# Minibinder design against a Siphonobacter DNA methyltransferase

The target is methylated-DNA--[protein]-cysteine S-methyltransferase from Siphonobacter, a DNA repair enzyme.

Target sequence: METPPYVSYYESPLGWMELRATSEKLTSSRFVSERGKQVFHPLLGDVQFQLNEYFAGKRKAFDLPLSLEGTAFQQKVWQQLRNLPYAGTISYIALARETGDEKATRAVAAANAKNHIALIVPCHRVIGSDGRPVGYAWEIWRKRWLLQHEQRYSGVGQLWLF

Starting 68-residue minibinder: QNDEDEEYKLSITLGGGIMIQYVDGDTTVEDILGFMDWLLKKSKDDEEDRKAVAKMVKILNKFIKKKQ

Backbone model:
Amino acid sequence: METPPYVSYYESPLGWMELRATSEKLTSSRFVSERGKQVFHPLLGDVQFQLNEYFAGKRKAFDLPLSLEGTAFQQKVWQQLRNLPYAGTISYIALARETGDEKATRAVAAANAKNHIALIVPCHRVIGSDGRPVGYAWEIWRKRWLLQHEQRYSGVGQLWLF
Amino acid sequence: QNDEDEEYKLSITLGGGIMIQYVDGDTTVEDILGFMDWLLKKSKDDEEDRKAVAKMVKILNKFIKKKQ
Repeated sequence: METPPYVSYYESPLGWMELRATSEKLTSSRFVSERGKQVFHPLLGDVQFQLNEYFAGKRKAFDLPLSLEGTAFQQKVWQQLRNLPYAGTISYIALARETGDEKATRAVAAANAKNHIALIVPCHRVIGSDGRPVGYAWEIWRKRWLLQHEQRYSGVGQLWLF
Repeated sequence: QNDEDEEYKLSITLGGGIMIQYVDGDTTVEDILGFMDWLLKKSKDDEEDRKAVAKMVKILNKFIKKKQ
């Protein structure tokens, strides 16, 4: 399968992010170890601009055209993620319930882990209901950082509660 | 890394945040023009953004001249 032709690299507080797009839609966002070569497109300029606003605490929702390729179940899970409010969290069991079957917790966790668009589709907002350290496709320390960041700028709750 | 091509890290404050763009020997005129067009469109409605973009456009035009 062909890689989308446009790629940019964003230097985030959490390391490099690789951003890939078609001429119309963002197709992936992921953390990578180093910057690669770029093929600029204005859409990727908009993505980087919104990421700047997010990390500055000024943006609480992304407004970007996304392409999410996956099974119907995966797309259902990812769409539910997109409905999660800033600084809001949901347990894996509650997310499974939202997809219509609370017994599908493992399948929901697997779909969450296969999210192609880090941060913008907020898979980091899904947490364990029992406090277990559930993984993150791009390492747990980044997930923890993002959750703390959003709490800091939300003006509501605090994330340190054990 | 293994060549003598110059790499430039261009930084501009736009909309209250910092935008970074890299320019090196592999950067094409088309890439630079695309970035410049995006900057002009993004800054259209804010005077401070327009001032910052005007400075960046001058820099980007120098890169275009070098590659032509």

The site on the target spans strand residues Glu11 and Trp16, a loop carrying Arg35, Lys37, Gln38, Val39 and Phe40, and a helical surface from Pro42 to Glu53, with Lys58 beyond it. The binder faces it with two strands, its first helix and nearby loops.

All structures here are predictions, and the binding outcomes are computed from their interfaces rather than measured. Each candidate adds binder mutations to the reference, the best design so far, and is compared with it.

## Binder contacts across the target's strand, loop and helix

The first candidate combines Y22K and G34Y, and predicted affinity decreases sharply. In the reference, Tyr22 on the binder's second strand hydrogen-bonds to target Glu11 and rests against target Trp16 and Arg35, while binder Gly34 grazes target Phe40 and Pro42. The candidate has no reliable pose. Lysine may forfeit the ring's packing, or the new tyrosine may crowd the interface.

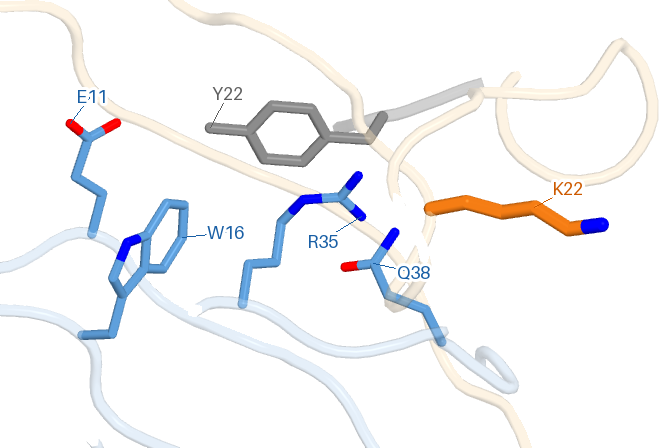
Y22K overlaid on the reference pose near target Glu11, Trp16 and Arg35, with the old side chain gray, the new one orange and target residues blue. Here and below, any dashes link polar atoms that lie close in one sampled model; the text goes by what most predictions agree on, which may be fewer bonds.

D26S with F35I gives a poorer predicted binder. Asp26, in a binder loop, forms a salt bridge with target Lys37, and Phe35, on the binder's helix, lies against target Phe40. The mutations remove a charge and an aromatic ring, but the modelled complex is too uncertain to show which loss matters.

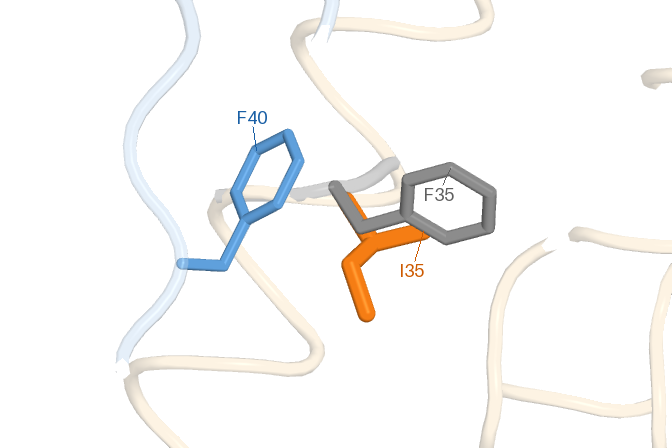
F35I overlaid on the reference pose beside target Phe40.

F35Y and K42Y together come out far behind in the prediction. Binder Lys42 pairs its charge with target Asp46 and leans on target Phe49. Tyrosine cannot supply that charge, and at binder position 35 it adds a hydroxyl near target Phe40. Either could be costly, though no dependable pose confirms it.

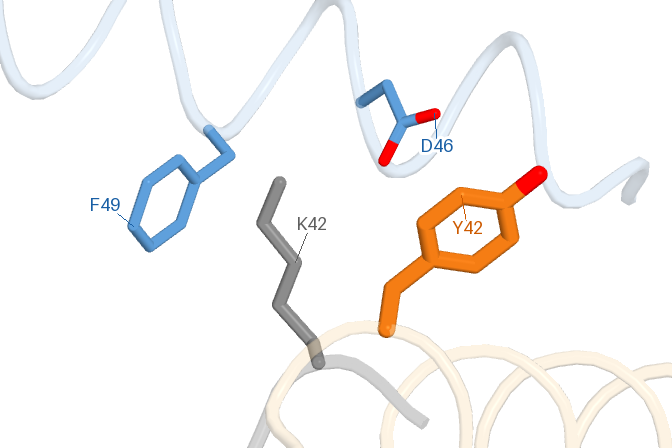
K42Y overlaid on the reference pose near target Asp46 and Phe49.

The combination of G16E, D31F and K42A is expected to hurt greatly. Binder Gly16 only brushes target Lys58, as binder Asp31 does target Gln38, Val39 and Phe40. The new contacts are uncertain. Alanine cannot keep the salt bridge to target Asp46, and replacing a loop glycine may also strain the binder's backbone.

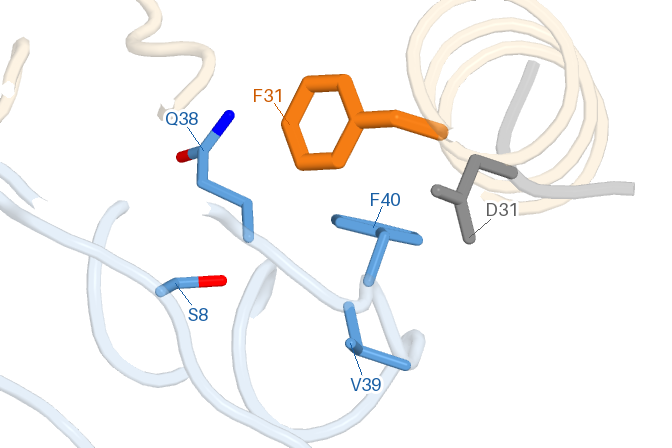
D31F overlaid on the reference pose beside target Gln38, Val39 and Phe40.

With L14M and D26S, predicted affinity falls steeply. Leu14, on the binder's first strand, sits against target Phe49. Methionine is still hydrophobic but more flexible, while serine gives up the charge facing target Lys37. The prediction settles on no clear arrangement, and the two effects cannot be separated.

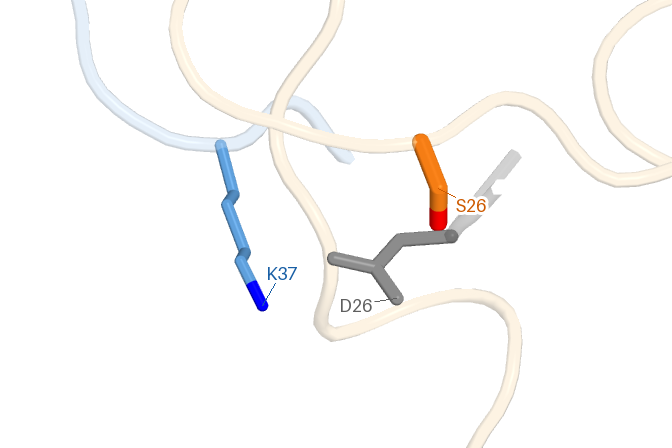
D26S overlaid on the reference pose next to target Lys37.

E7D, Y22F and K42F make a much poorer predicted binder. Each alters a polar contact: binder Glu7 pairs with target Arg35, binder Tyr22 with target Glu11, and binder Lys42 with target Asp46. Aspartate has less reach, and the phenylalanines lack the hydroxyl and the charge. These losses are plausible causes, although the candidate cannot be placed reliably.

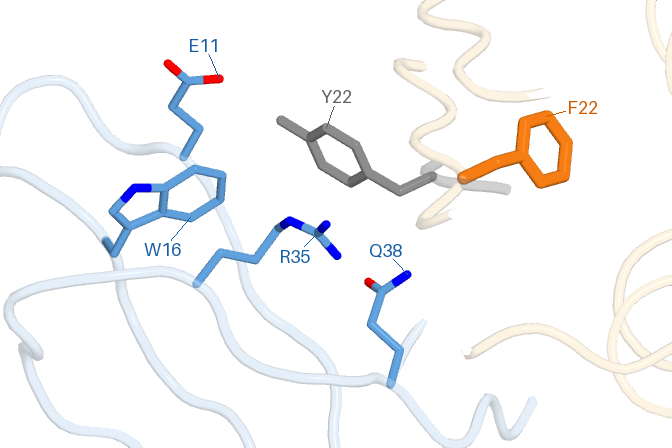
Y22F overlaid on the reference pose among target Glu11, Trp16 and Arg35.

Pairing D26S with F35N decreases predicted affinity by a wide margin. No trustworthy pose emerges, but the charge facing target Lys37 is gone and a polar amide replaces the ring against target Phe40. The drop is larger than for D26S with F35I, suggesting that binder position 35 prefers a hydrophobic side chain.

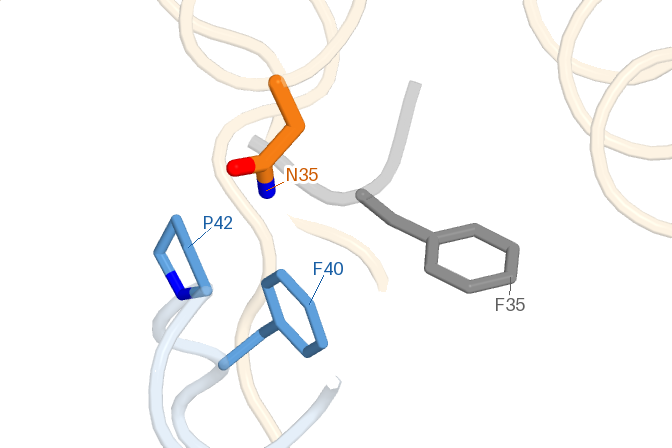
F35N overlaid on the reference pose near target Phe40 and Pro42.

A candidate carrying M19Y and D31W lands far behind in the prediction. Met19, on the binder's second strand, lies against target Gln48, and binder Asp31 skims the loop around target Phe40. Both become bulky aromatics that may not fit, though their contacts remain unresolved.

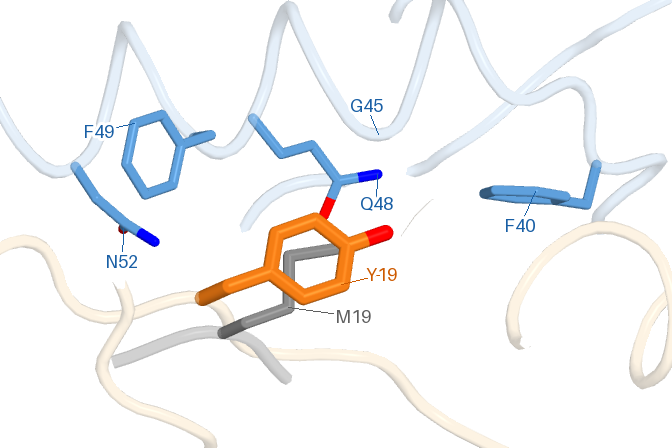
M19Y with target Phe40, Gly45, Gln48, Phe49 and Asn52.

L14R, Q21S and K42R are expected to hurt binding severely. Binder Leu14 and Lys42 both contact target Phe49, while binder Gln21 lightly touches target Gln38 and Phe40. K42R preserves charge, whereas L14R puts one in place of a hydrophobic contact. That may be unfavorable, but without a credible pose the cause stays open.

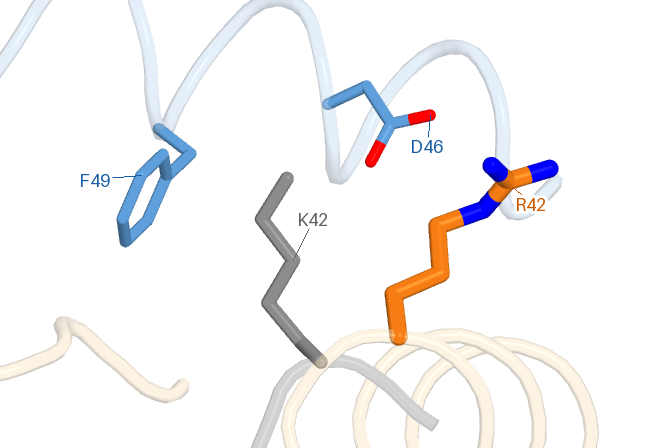
K42R overlaid on the reference pose beside target Asp46 and Phe49.

## Around target Phe40 and Asn52

With G17I and G34N, predicted affinity increases greatly, and this candidate replaces the starting design as the reference. Binder Gly17 hardly reaches target Asn52, whereas Ile17 lies against target Phe49, Asn52 and Glu53. On the binder's helix, Asn34 turns a glancing approach to target Phe40 and Pro42 into steady packing.

Binder Met19 also gains contact with target Gly45, and binder Gln21 with target Phe40, while binder Lys42 loses its salt bridge to target Asp46. Filling the space beside the glycines probably outweighs that loss, though neither mutation is tested alone.

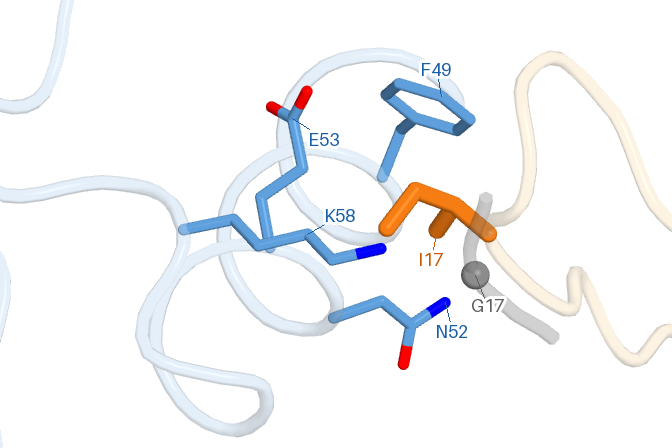
G17I with target Phe49, Asn52, Glu53 and Lys58.

Adding G16Q, D31N and D37F yields a far poorer predicted binder. In the new reference, binder Asp31 contacts target Phe40 and hydrogen-bonds to its backbone. Binder Gly16 and Asp37 only graze target Lys58 and Pro42, respectively. Neutral asparagine may make a weaker hydrogen bond, but the pose is uncertain and the other mutations could matter as much.

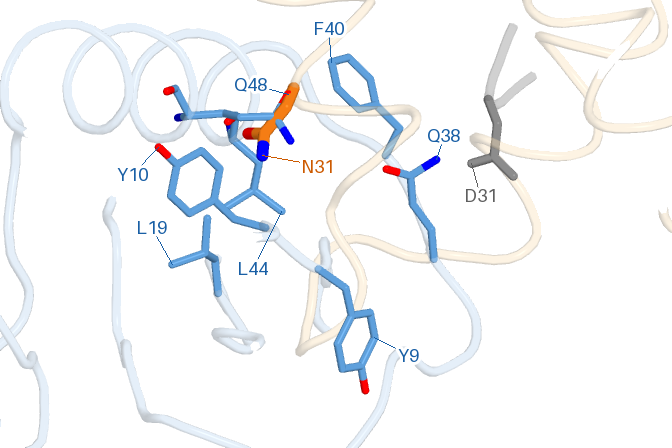
D31N overlaid on the reference pose, with target residues including Gln38 and Phe40.

S11E with D31E sharply decreases predicted affinity. Binder position 11 has no lasting target contact before or after. The longer binder Glu31 keeps the hydrogen bond to target Phe40 but rests on target Val39 instead. Elsewhere, binder Lys9 loses its salt bridge to target Glu11, and binder Tyr22 lets go of target Glu11 and Trp16. New packing of binder Met19 on target Phe49 and binder Trp38 on target Asp46 apparently cannot compensate.

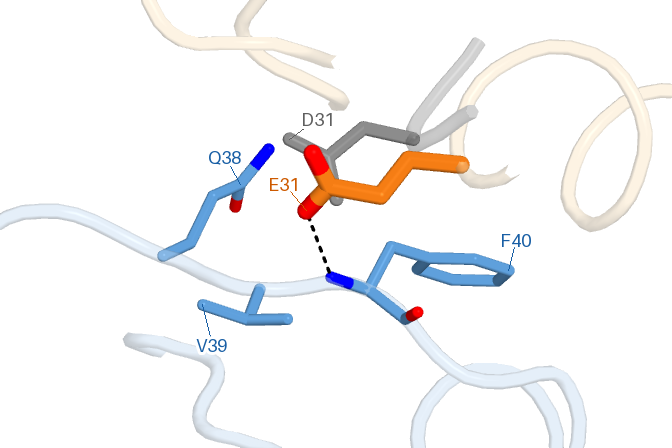
D31E beside target Gln38, Val39 and Phe40.

D31I and N34L come out far behind in the prediction. Both replace polar binder residues that touch target Phe40, and isoleucine's side chain cannot hydrogen-bond to that residue's backbone. Although no reliable pose is available, the result suggests that this patch needs more than hydrophobic surface.

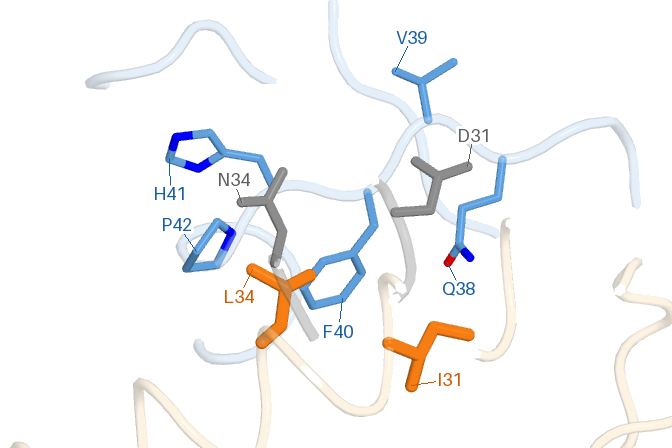
N34L and D31I overlaid on the reference pose along target Gln38 to Pro42.

I17N plus K42M is expected to hurt. Binder Asn17 still touches target Phe49 and Asn52 and adds a hydrogen bond to the former's backbone, but loses target Glu53. Binder Met42 keeps the contact with target Phe49. Binder Gly16 gains a backbone hydrogen bond to target Lys58 and binder Lys41 a salt bridge to target Asp46, while binder Met19 leaves target Gly45. The added polar contacts seem to be worth less than the lost packing.

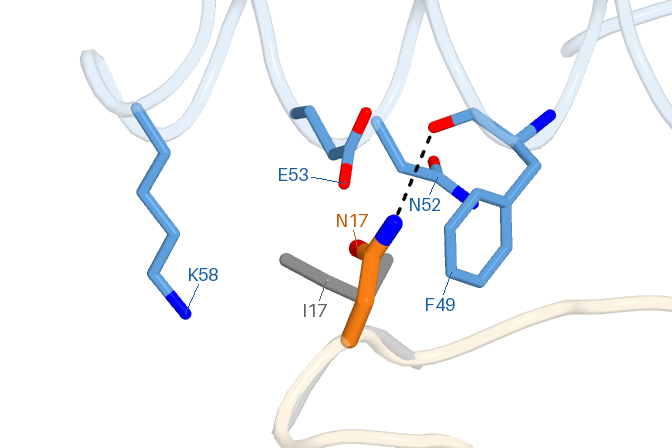
I17N with target Phe49, Asn52, Glu53 and Lys58.

## The binder's second strand and its surroundings

Predicted affinity decreases steeply with D24N and D26N. In the reference, binder Asp24 forms a salt bridge with target Arg35, and binder Asp26 lies against target Lys37. The new contacts cannot be established. Because the amides preserve size while removing charge, this basic target loop probably favors an acidic partner.

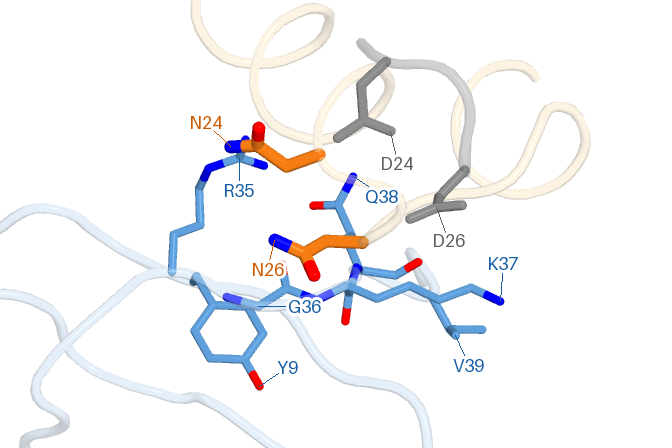
D24N and D26N overlaid on the reference pose near target Arg35 and Lys37.

I18T, I20T and K41R produce a better predicted binder, which becomes the reference. Binder position 18 keeps its backbone hydrogen bond to target Asn52, and position 20 still just brushes target Gln48. Binder Arg41 grazes target Pro42, where lysine has no steady contact. Threonine suits a strand and is more polar than isoleucine, but the contacts do not explain the gain.

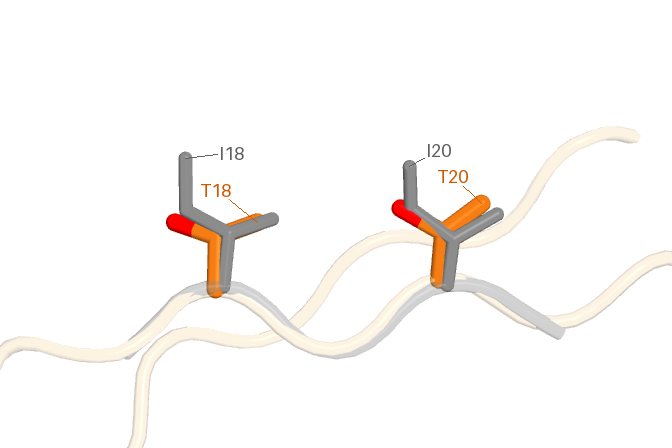
I18T and I20T, with no target residue close enough to be drawn.

Q21F with F35I comes out ahead in the prediction, and both mutations join the reference. Binder Phe21 gives up glutamine's hydrogen bond to target Gln38 but stays against target Phe40, as does binder Ile35. Binder Met19 gains contact with target Phe49. A new ring beside a smaller hydrophobic side chain may fit target Phe40 better. F35I also appears in a poorer predicted binder, with D26S, so it cannot be called helpful on its own.

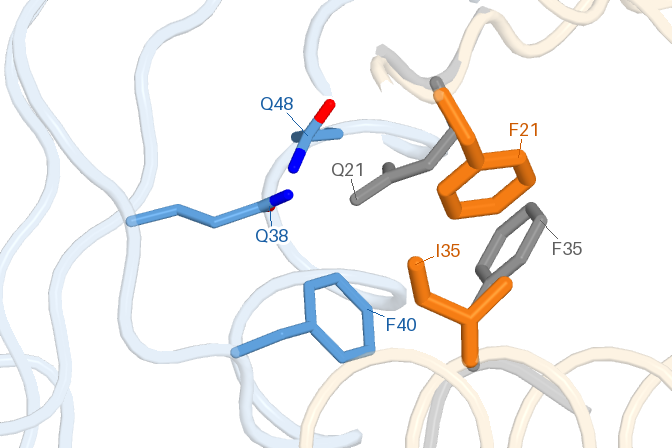
Q21F and F35I with target Gln38, Phe40 and Gln48.

Together, E6K, Y22P and K42F are expected to hurt greatly. Binder position 6 makes no steady contact either way, and binder Phe42 meets target Phe49 as lysine does. Binder Tyr22 hydrogen-bonds to target Glu11, lies against target Trp16 and Arg35, and bonds through its backbone to target Gln38. Proline, with no aromatic ring, hydroxyl or backbone NH, merely grazes target Arg35 and Gln38, making it a plausible cause.

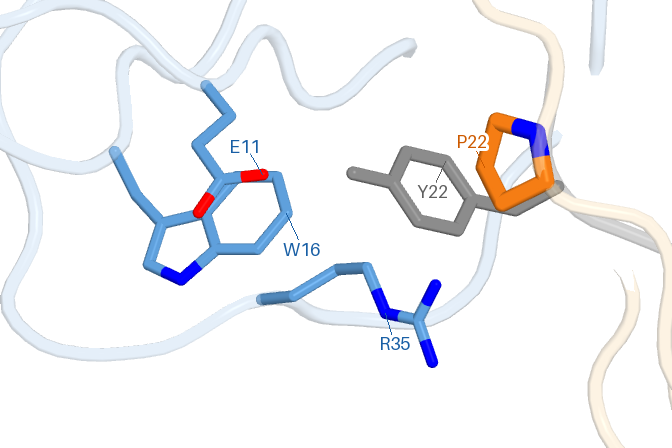
Y22P with target Glu11, Trp16 and Arg35.

Y22P and K42F without E6K also give a much poorer predicted binder, so the drop does not require E6K. This candidate has no dependable pose. Losing binder Tyr22's contacts with target Glu11, Trp16, Arg35 and Gln38 remains a likely explanation, though K42F may contribute.

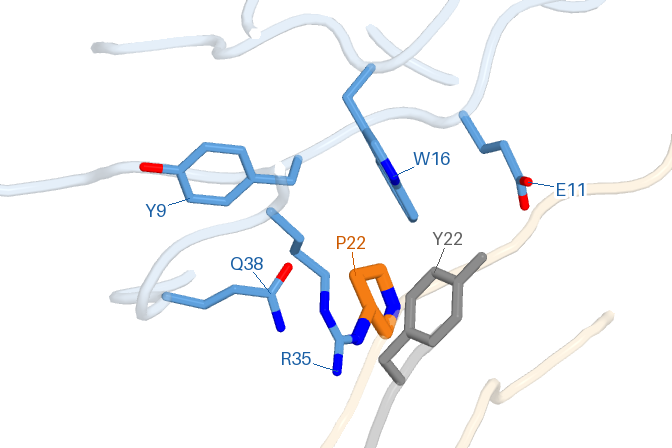
Y22P overlaid on the reference pose near target Glu11, Trp16, Arg35 and Gln38.

## The whole interface

The best design overall carries G17I, I18T, I20T, Q21F, G34N, F35I and K41R. Its predicted affinity is far above that of the starting design, and its interface is modelled with confidence.

Final sequence: QNDEDEEYKLSITLGGITMTFYVDGDTTVEDILNIMDWLLRKSKDDEEDRKAVAKMVKILNKFIKKKQ

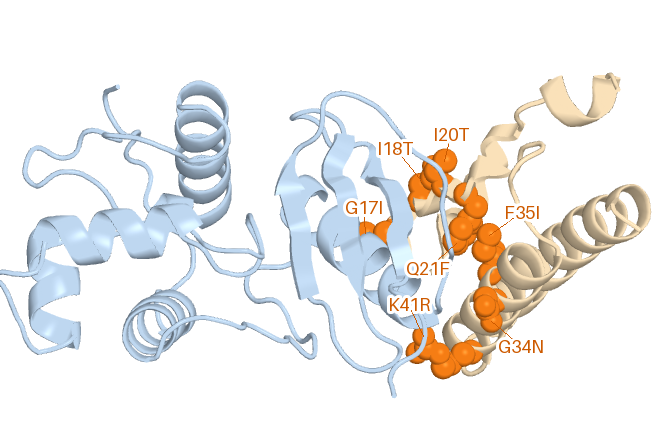
The final complex, with the target pale blue, the binder pale orange and side chains that differ from the start as orange spheres.

The predictions favor close packing around target Phe40 and Phe49. Hydrophobic binder Ile17 and Met19 cover the target helix, joined by binder Lys42, while the backbone at binder position 18 bonds to target Asn52. Binder Trp38, never varied, spans both phenylalanines and hydrogen-bonds to target Asp46. Around target Phe40, the favored arrangement combines hydrophobic binder Phe21 and Ile35 with short polar binder Asp31 and Asn34, which bond to the target backbone.

Toward the target's strand and basic loop, the predictions favor tyrosine at binder position 22 and complementary charges: binder Lys9 opposite target Glu11, binder Glu7 and Asp24 opposite target Arg35, and binder Asp26 beside target Lys37.

Because the mutations come in groups, the cautions apply to combinations. The predictions disfavor candidates that replace binder Tyr22, Asp31 or Lys42, neutralize the binder's acidic loop, or put a polar amide at binder position 17 or 35.